Side-chain swaps in a minibinder against a thioredoxin family protein

The target is a thioredoxin family protein from a Nitrospirota bacterium.

Target sequence: MAEEIVWGKSLRSALEQARTGNKLVLVAFLSRECEACIKMNKCTLITESVREYIKKYFVPVKYESGKDSDQFMRFGVTEKPAVIVFDSAGNEILRKIGYFEPGIFIEKLEKARKKAAHKAVRQ

Starting binder sequence: SRRRIREARKQLERAERRYERLKAKATSPKAKEHLRKAEGFLKEASEILAELEKAKPGELKLLFLLFEDAIANAKGEFRMALAQ

Folding the sequences together gives this model.
Amino acid sequence: MAEEIVWGKSLRSALEQARTGNKLVLVAFLSRECEACIKMNKCTLITESVREYIKKYFVPVKYESGKDSDQFMRFGVTEKPAVIVFDSAGNEILRKIGYFEPGIFIEKLEKARKKAAHKAVRQ
Amino acid sequence: SRRRIREARKQLERAERRYERLKAKATSPKAKEHLRKAEGFLKEASEILAELEKAKPGELKLLFLLFEDAIANAKGEFRMALAQ
């Protein structure tokens, strides 16, 4: 039984949830028209392992090409798909561009978690 | 950072004027729904701007990130309302 990713609508709400739940924020920049974005959805984000990993450690937010053009612009996202990970204080932890297969995507997310955890201990 | 707060205020004022123009012209239920969402984001941006004016230096980075997110989201809802 797999639940689809429930994408949030605002970064403010996502950061508040991340702080309360001791999670990170995963912001995805996607398009319904870009081939790599379609592949990301159909081959990676749909998988149970990726969905469960995201649900456990992240608050997910999606920005859609077109509607959210101002979000793409202000974050300097010129290629799709892309993801940015923030800690609950709003610090950018990791940014990745392009399609990733499920296992590789989880590895990138795990790297972000380790980076955030190391930063918190040193603070 | 008084300069960034003044620029943020101008951004909000421009977005509020755009909201009023679109609200005056909207006829479809879907357009009105998007404008209601936009109004919510503009209220959020206004609250954050008030916090920015009282903020300590360590709070500024996060508050600007959230302010710009709210403005960008409102603009997205404007875009959807116009597409109706």
């Amino acid at each position: 039984m797999a639940e689809e990713i429930v994408w949030g609508k605002s970064l403010r709400s996502a950061l508040e949830q991340a702080r309360t739940g001791n999670k990170l924020v995963l912001v995805a920049f996607l398009s319904r028209e870009c081939e790599a974005c379609i592949k990301m959805n159909k081959c990676t984000l749909i998988t149970e392992s990726v969905r469960e990993y995201i649900k456990k450690y992240f608050v997910p937010v999606k920005y859609e090409s077109g509607k959210d053009s101002d979000q793409f612009m202000r974050f300097g996202v010129t290629e799709k798909p892309a993801v940015i990970v923030f800690d609950s204080a709003g610090n950018e932890i990791l940014r990745k561009i392009g399609y990733f297969e499920p296992g590789i995507f989880i590895e990138k997310l795990e790297k972000a978690r380790k980076k955030a955890a190391h930063k918190a201990v040193r603070q | 950072s008084r300069r960034r707060i003044r620029e943020a205020r101008k951004q909000l004022e421009r977005a509020e004027r755009r909201y009023e123009r679109l609200k005056a012209k909207a006829t479809s239920p879907k357009a009105k729904e998007h404008l209601r969402k936009a109004e919510g984001f503009l209220k959020e941006a206004s609250e954050i701007l008030a916090e920015l004016e009282k903020a300590k230096p360590g709070e500024l980075k996060l508050l600007f990130l959230l302010f710009e997110d709210a403005i960008a989201n409102a603009k997205g809802e404007f875009r959807m309302a116009l597409a109706q």

None of these binders has been made or assayed, so every structure and outcome is a prediction.

The first mutant swaps binder Glu44 to Arg, Leu66 to Phe and Ala72 to Val. Glu44, on helix 2, forms a salt bridge with target Arg12. On helix 3, Leu66 lies against that arginine and Ala72 against target Asp70 and Gln71. The mutant comes out far behind the start in the prediction. Phe66 adds target Leu15 and Val72 adds target Arg74, but Arg44 hardly reaches Arg12. Turning an attractive charge pair into a repulsive one probably contributes.

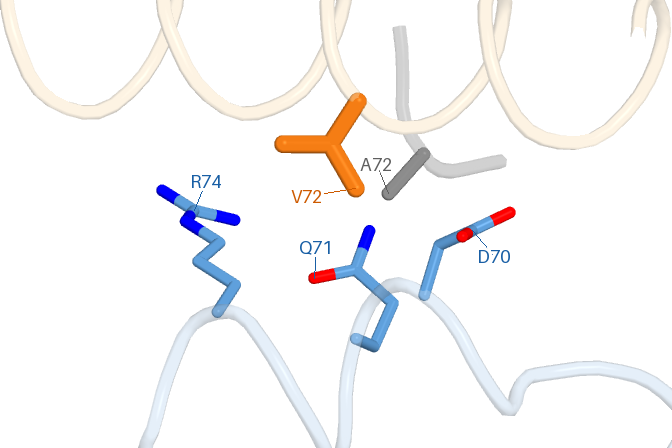
Ala72 to Val beside target Asp70, Gln71 and Arg74, with the old side chain gray, the new one orange and target residues blue. Only one of the repeated predictions is pictured each time, with dashes for its possible hydrogen bonds; only those that persist from model to model count as bonds in the text.

Again from the start, Glu44 goes to Leu, Leu62 to Met and Asp69 to Glu. Glu44 pairs with target Arg12, while Leu62 only grazes the surface. Asp69, on helix 3, hydrogen-bonds to target Tyr63, Gln71 and the Leu11 backbone, and pairs with target Arg74. The prediction puts this mutant far behind, with no reliable placement on the target. Lost charge at 44 or crowding at 69 could be responsible.

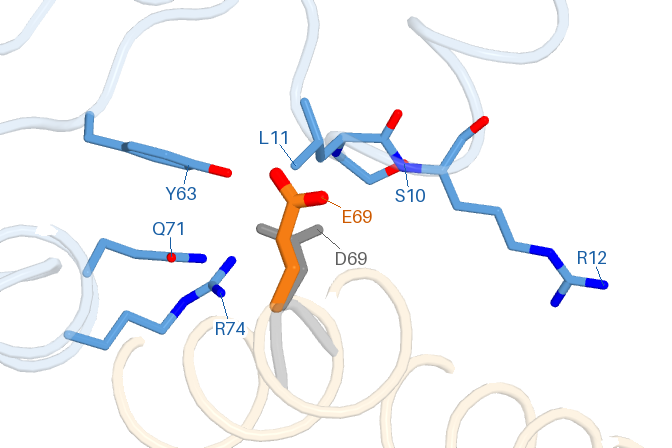
Asp69 to Glu, overlaid on the earlier pose, near target Leu11, Tyr63, Gln71 and Arg74.

Next come Leu66 to Tyr, Arg79 to Met and Met80 to Ala. Leu66 touches target Arg12. Late in helix 3, Arg79 bonds to the target backbone at Gly66 and Lys67 and pairs with target Asp70, while Met80 rests on Lys67. This mutant comes out about level and is not kept. Tyr66 spreads over target Leu11, Arg12 and Leu15, Ala80 still touches Lys67, and Met79 loses the arginine's bonds. Gains and losses may cancel.

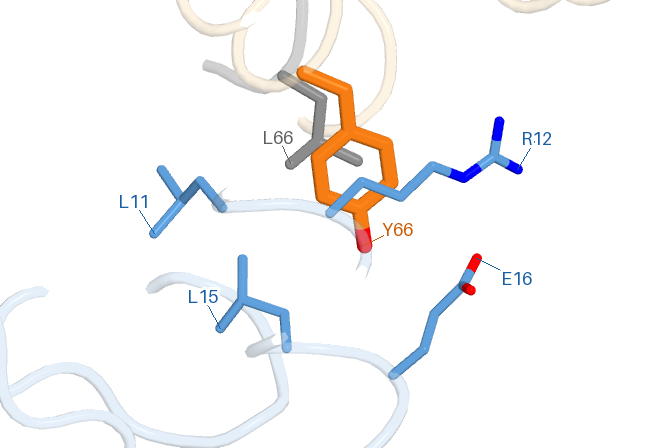
Leu66 to Tyr beside target Leu11, Arg12, Leu15 and Glu16.

Phe41 to Ser and Lys61 to His accompany Asp69 to Phe. Phe41 skims target Ser10, Lys61 hydrogen-bonds to target Asn91, and Asp69 holds its polar network around target Gln71. The mutant falls far behind in the prediction. Its binding position is uncertain, plausibly because a phenyl ring is too bulky for the site at 69.

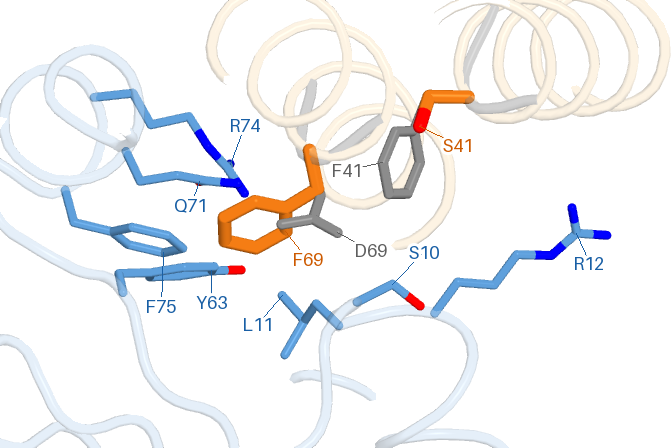
Asp69 to Phe and Phe41 to Ser, overlaid on the earlier pose, near target Ser10, Leu11, Tyr63 and Gln71.

Another mutant takes Glu44 to Lys, Ala72 to Val and Glu77 to Ala. The glutamates pair with target Arg12 and Lys67, respectively, and Ala72 meets target Asp70 and Gln71. It comes out far behind. Lys44 puts positive charge beside Arg12, Ala77 loses contact, and Val72 reaches target Arg74. Binder Asp69 also loses its bonds to target Leu11 and Tyr63. Poorer charge matching is a likely factor.

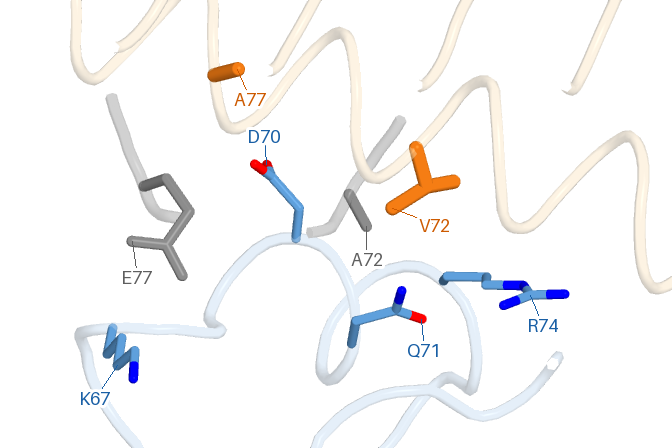
Ala72 to Val and Glu77 to Ala with target Lys67, Asp70, Gln71 and Arg74.

The next swaps are Phe41 to Ser, Leu62 to Arg and Ala72 to Val. Phe41 and Leu62 make only glancing contacts, whereas Ala72 sits against target Asp70 and Gln71. The prediction places this mutant behind. Arg62 gains packing and a backbone hydrogen bond with target Ala89, and Val72 again meets target Arg74. However, binder Asp69 loses its bond to target Leu11, and binder Glu77 its salt bridge. Added bulk at 72 may nudge helix 3 out of place.

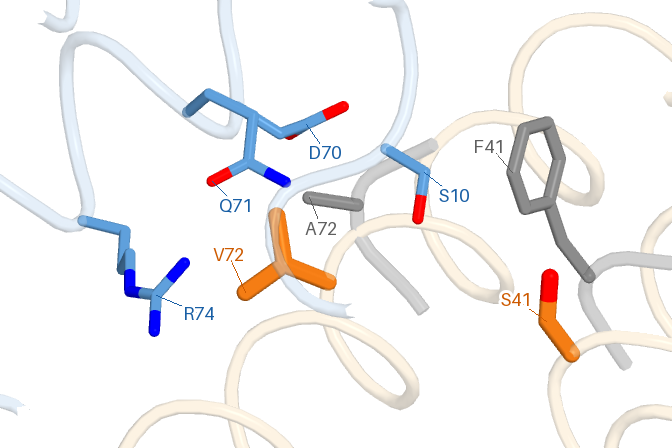
Ala72 to Val and Phe41 to Ser with target Ser10, Asp70, Gln71 and Arg74.

Within helix 3, Leu66 goes to Ala, Ala72 to Ile and Lys75 to Met. Leu66 contacts target Arg12, and the other two lean on target Asp70. This mutant comes out far behind in the prediction. Ala66 keeps its contact, Met75 largely withdraws, and Ile72 reaches target Arg74, which binder Glu68 no longer touches. A branched residue at 72 is again suspect, though never tested alone.

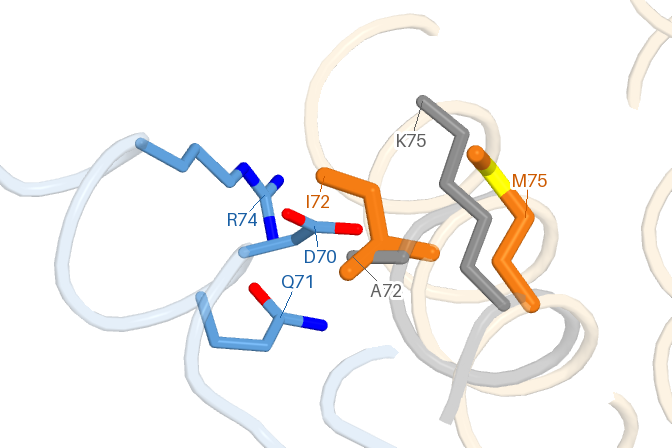
Ala72 to Ile and Lys75 to Met beside target Asp70, Gln71 and Arg74.

Asp69 to Tyr and Arg79 to Tyr replace the residues that pair with target Arg74 and Asp70 and also bond to its backbone. The mutant lands far behind, without a dependable modelled complex. Like glutamate and phenylalanine, tyrosine may be too large at 69.

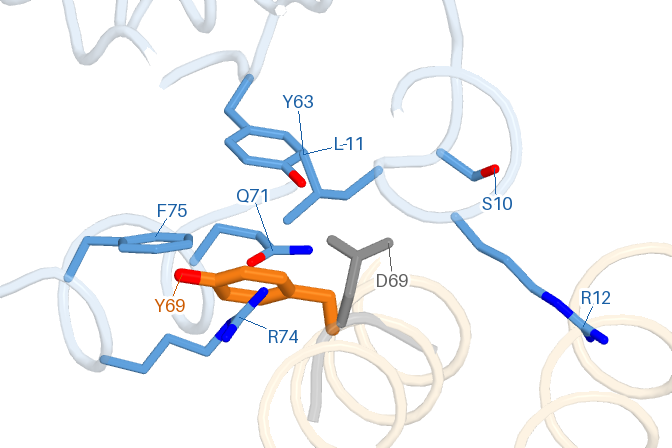
Asp69 to Tyr, overlaid on the earlier pose, near target Leu11, Tyr63, Gln71 and Arg74.

Glu44 to Leu now joins Leu65 to Arg and Leu66 to Met. Glu44 and Leu66 both touch target Arg12, and Leu65 nestles against target Leu11, Phe75 and Gly90. In the prediction this mutant is far behind and finds no convincing binding position. Placing a charge in that nonpolar patch is probably costly, as is removing the acid at 44.

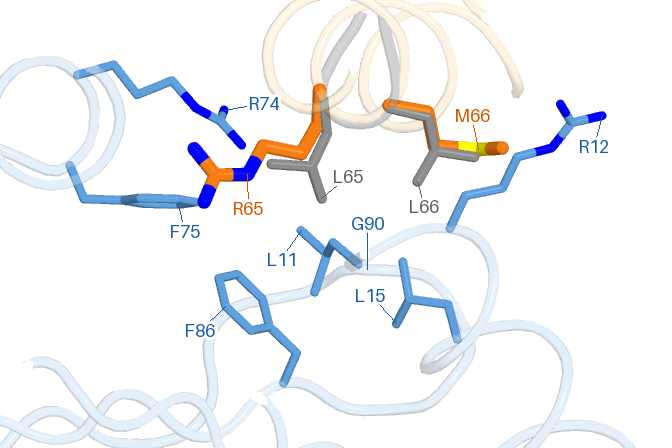
Leu65 to Arg and Leu66 to Met, overlaid on the earlier pose, near target Leu11, Arg12, Phe75 and Gly90.

The following mutant swaps Arg6 to Ala and Asp69 to Ser. Arg6, on helix 1, has no lasting target contact, while Asp69 engages target Leu11, Tyr63, Gln71 and Arg74. It comes out ahead in the prediction and becomes the running best, carrying both swaps forward. Ala6 stays out of contact, and Ser69 keeps the hydrogen bonds to Gln71 but gives up the salt bridge. Binder Phe41 now meets target Lys9, and binder Leu65 trades contact with target Phe75 for a backbone bond to Arg74. A small, neutral residue may be easier to bury at 69, although Ala6 could also contribute.

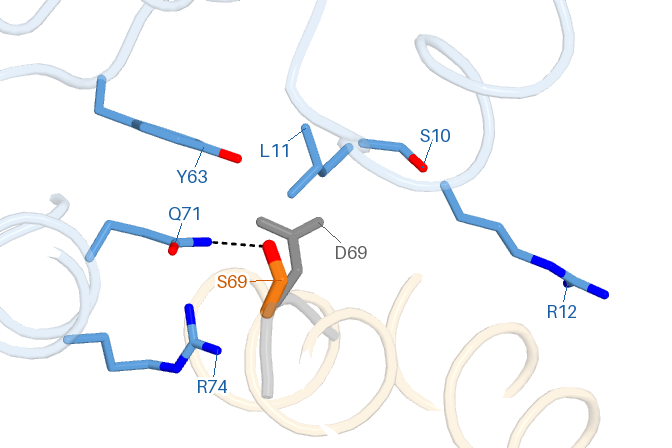
Asp69 to Ser among target Leu11, Tyr63, Gln71 and Arg74.

On that background, Lys37 goes to Glu, Leu66 to Val and Ala72 to Gly. Lys37, on helix 2, has no steady partner, Leu66 now covers target Leu11, Arg12 and Leu15, and Ala72 touches target Asp70 and Gln71. The prediction puts the mutant ahead, and all three swaps enter the running best. Glu37 only brushes target Lys9, Val66 keeps Arg12, and Gly72 makes little contact. Binder Leu65 settles onto target Phe75 and Gly90, and binder Glu77 gains a salt bridge to Lys9, though binder Ser69 loses a bond to Gln71. Smaller side chains may let helix 3 seat better, and the added acid may suit the nearby lysine.

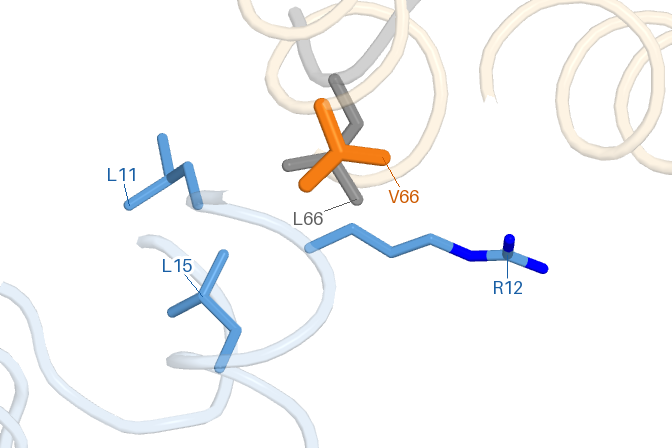
Leu66 to Val beside target Leu11, Arg12 and Leu15.

Leu65 to Met is then paired with Glu77 to Leu. Leu65 occupies the target's Leu11 and Phe75 patch, and Glu77 bridges target Lys9 and Lys67. The mutant comes out far behind the running best and cannot be placed reliably. Leucine cannot replace those salt bridges, and flexible methionine may fit the patch less well.

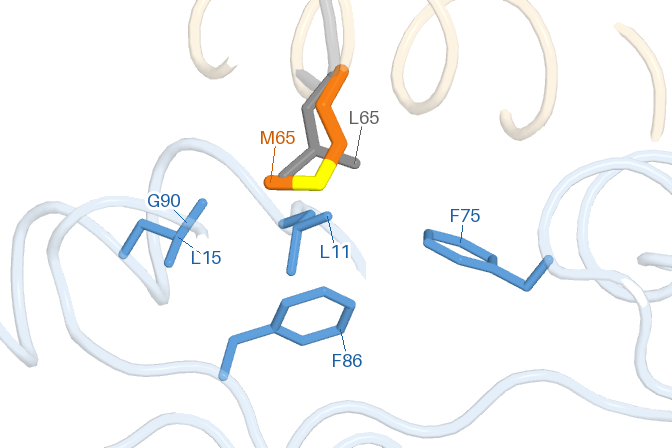
Leu65 to Met, overlaid on the earlier pose, near target Leu11, Phe75, Phe86 and Gly90.

The next mutant has Glu44 to Gln, Val66 to Ile and Arg79 to Tyr. Glu44 hydrogen-bonds to target Ser10 and, like Val66, touches target Arg12. Arg79 engages the target's Lys67, Ser69 and Asp70. The prediction leaves it far behind, with no trustworthy pose. Lost charge at 44 or a ring at 79 could be the cause, but the effects cannot be separated.

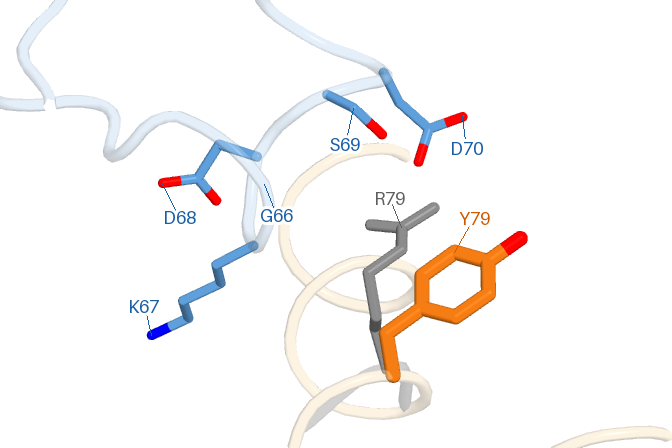
Arg79 to Tyr, overlaid on the earlier pose, beside target Gly66 through Asp70.

Gly76 to Tyr and Glu77 to Thr change neighbors on helix 3. Gly76 lies just within reach of target Lys67 and Asp68, and Glu77 pairs with target Lys9 and Lys67. This mutant comes out far behind. Neither new residue holds a contact, and binder Glu47 and Arg79 lose their salt bridges too, suggesting a disturbance across both helices.

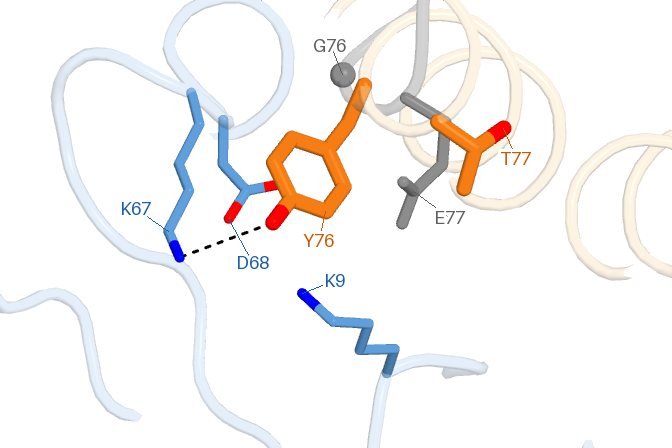
Gly76 to Tyr and Glu77 to Thr with target Lys9, Lys67 and Asp68.

Three acids change together: Glu44 to Leu, Glu51 to Asp and Glu68 to Arg. Glu44 contacts target Ser10 and Arg12, Glu51 pairs with that arginine, and Glu68 lies against target Arg74. The mutant ends far behind in the prediction, its placement unresolved. Less negative charge facing these arginines is a plausible reason.

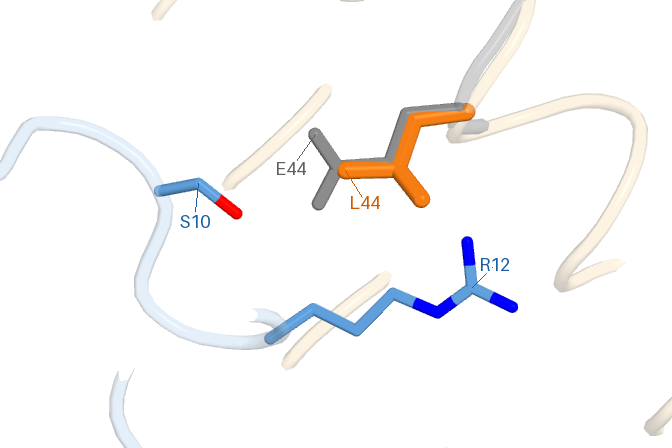
Glu44 to Leu, overlaid on the earlier pose, near target Ser10 and Arg12.

Next are Asn73 to Tyr, Lys75 to Met and Glu77 to Asp. Asn73 hydrogen-bonds to target Gln71 and the Lys9 backbone, Lys75 touches target Asp70, and Glu77 bridges target Lys9 and Lys67. The mutant comes out far behind. Tyr73 makes new bonds to target Leu11 and Tyr63, and Met75 keeps its contact, but Asp77 loses the salt bridges. Aspartate may be too short, and the tyrosine may displace binder Phe41 and Glu44, which both lose contacts.

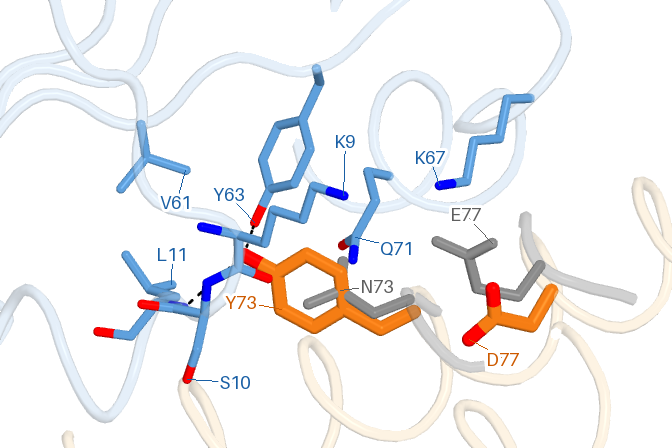
Asn73 to Tyr and Glu77 to Asp with target Lys9, Ser10, Leu11, Tyr63 and Lys67.

Another mutant combines Glu47 to Asp, Ile48 to Phe and Glu68 to Arg, or so the order would have it only after Ile48 to Lys and Arg79 to Lys, which form the mutant considered here. Ile48, on helix 2, rests against target Arg12, and Arg79 holds the target's Lys67, Ser69 and Asp70. The double lysine mutant falls far behind in the prediction, with no well-defined complex. Lys48 probably repels Arg12, and Lys79 may not reproduce arginine's hydrogen bonds.

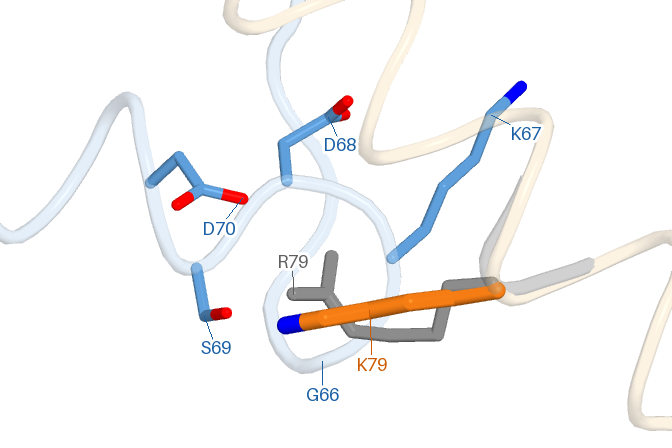
Arg79 to Lys, overlaid on the earlier pose, beside target Gly66 through Asp70.

In the mutant with Glu47 to Asp, Ile48 to Phe and Glu68 to Arg, the first two old residues contact target Arg12 and the third target Arg74. It comes out far behind. Phe48 and Arg68 keep those contacts, but Asp47 and binder Glu51 lose their salt bridges to Arg12, even as binder Glu44 gains one. Shorter reach at 47 and like charges at 68 may both hurt.

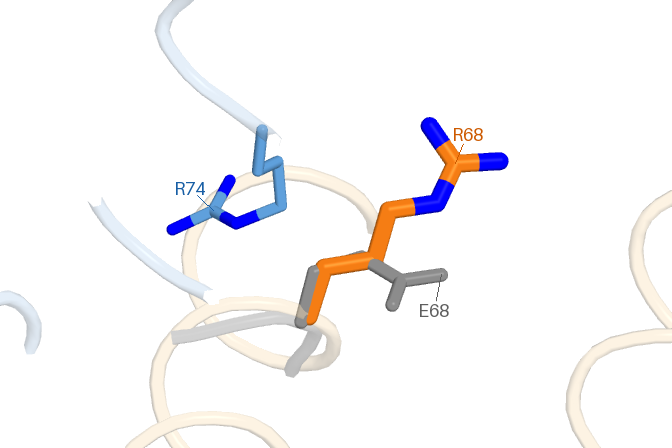
Glu68 to Arg beside target Arg74.

The overall best design carries Arg6 to Ala, Lys37 to Glu, Leu66 to Val, Asp69 to Ser and Ala72 to Gly. It comes out far ahead of the start in the prediction, with a confidently modelled interface.

Final binder sequence: SRRRIAEARKQLERAERRYERLKAKATSPKAKEHLREAEGFLKEASEILAELEKAKPGELKLLFLVFESAIGNAKGEFRMALAQ

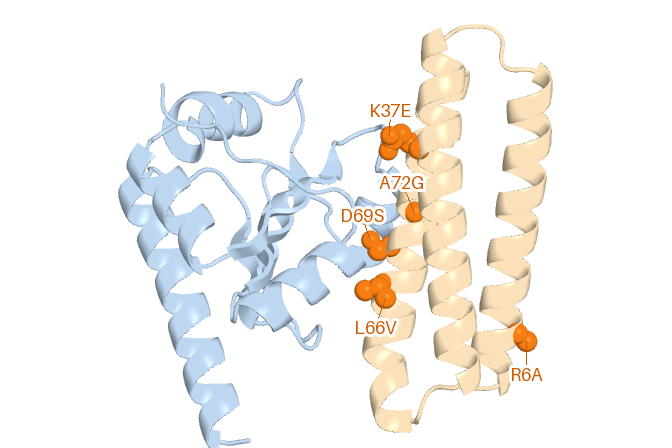
The final complex, with the target pale blue, the binder pale orange and side chains that differ from the start as orange spheres.

Since swaps always come in groups, preferences at single positions are inferred. On binder helix 2, the predictions favor glutamates at 44, 47 and 51, with Ile48, around target Arg12. On helix 3, they favor Leu65 in the target's Leu11 and Phe75 patch, Glu68 beside target Arg74, Asn73 bonding to target Gln71, and Glu77 between target Lys9 and Lys67. Binder Arg79 ties down the target's Lys67 to Asp70 stretch, although methionine is tolerated there in one combination.

Where helix 3 lies close to the target, the predictions favor small residues: serine at 69 and glycine at 72, alongside valine at the more permissive position 66. They disfavor anything larger than aspartate at 69, branched side chains at 72, positive charge facing the target's arginines, and removing or shortening the interface glutamates. Extra contacts from a bigger side chain do not by themselves improve predicted binding.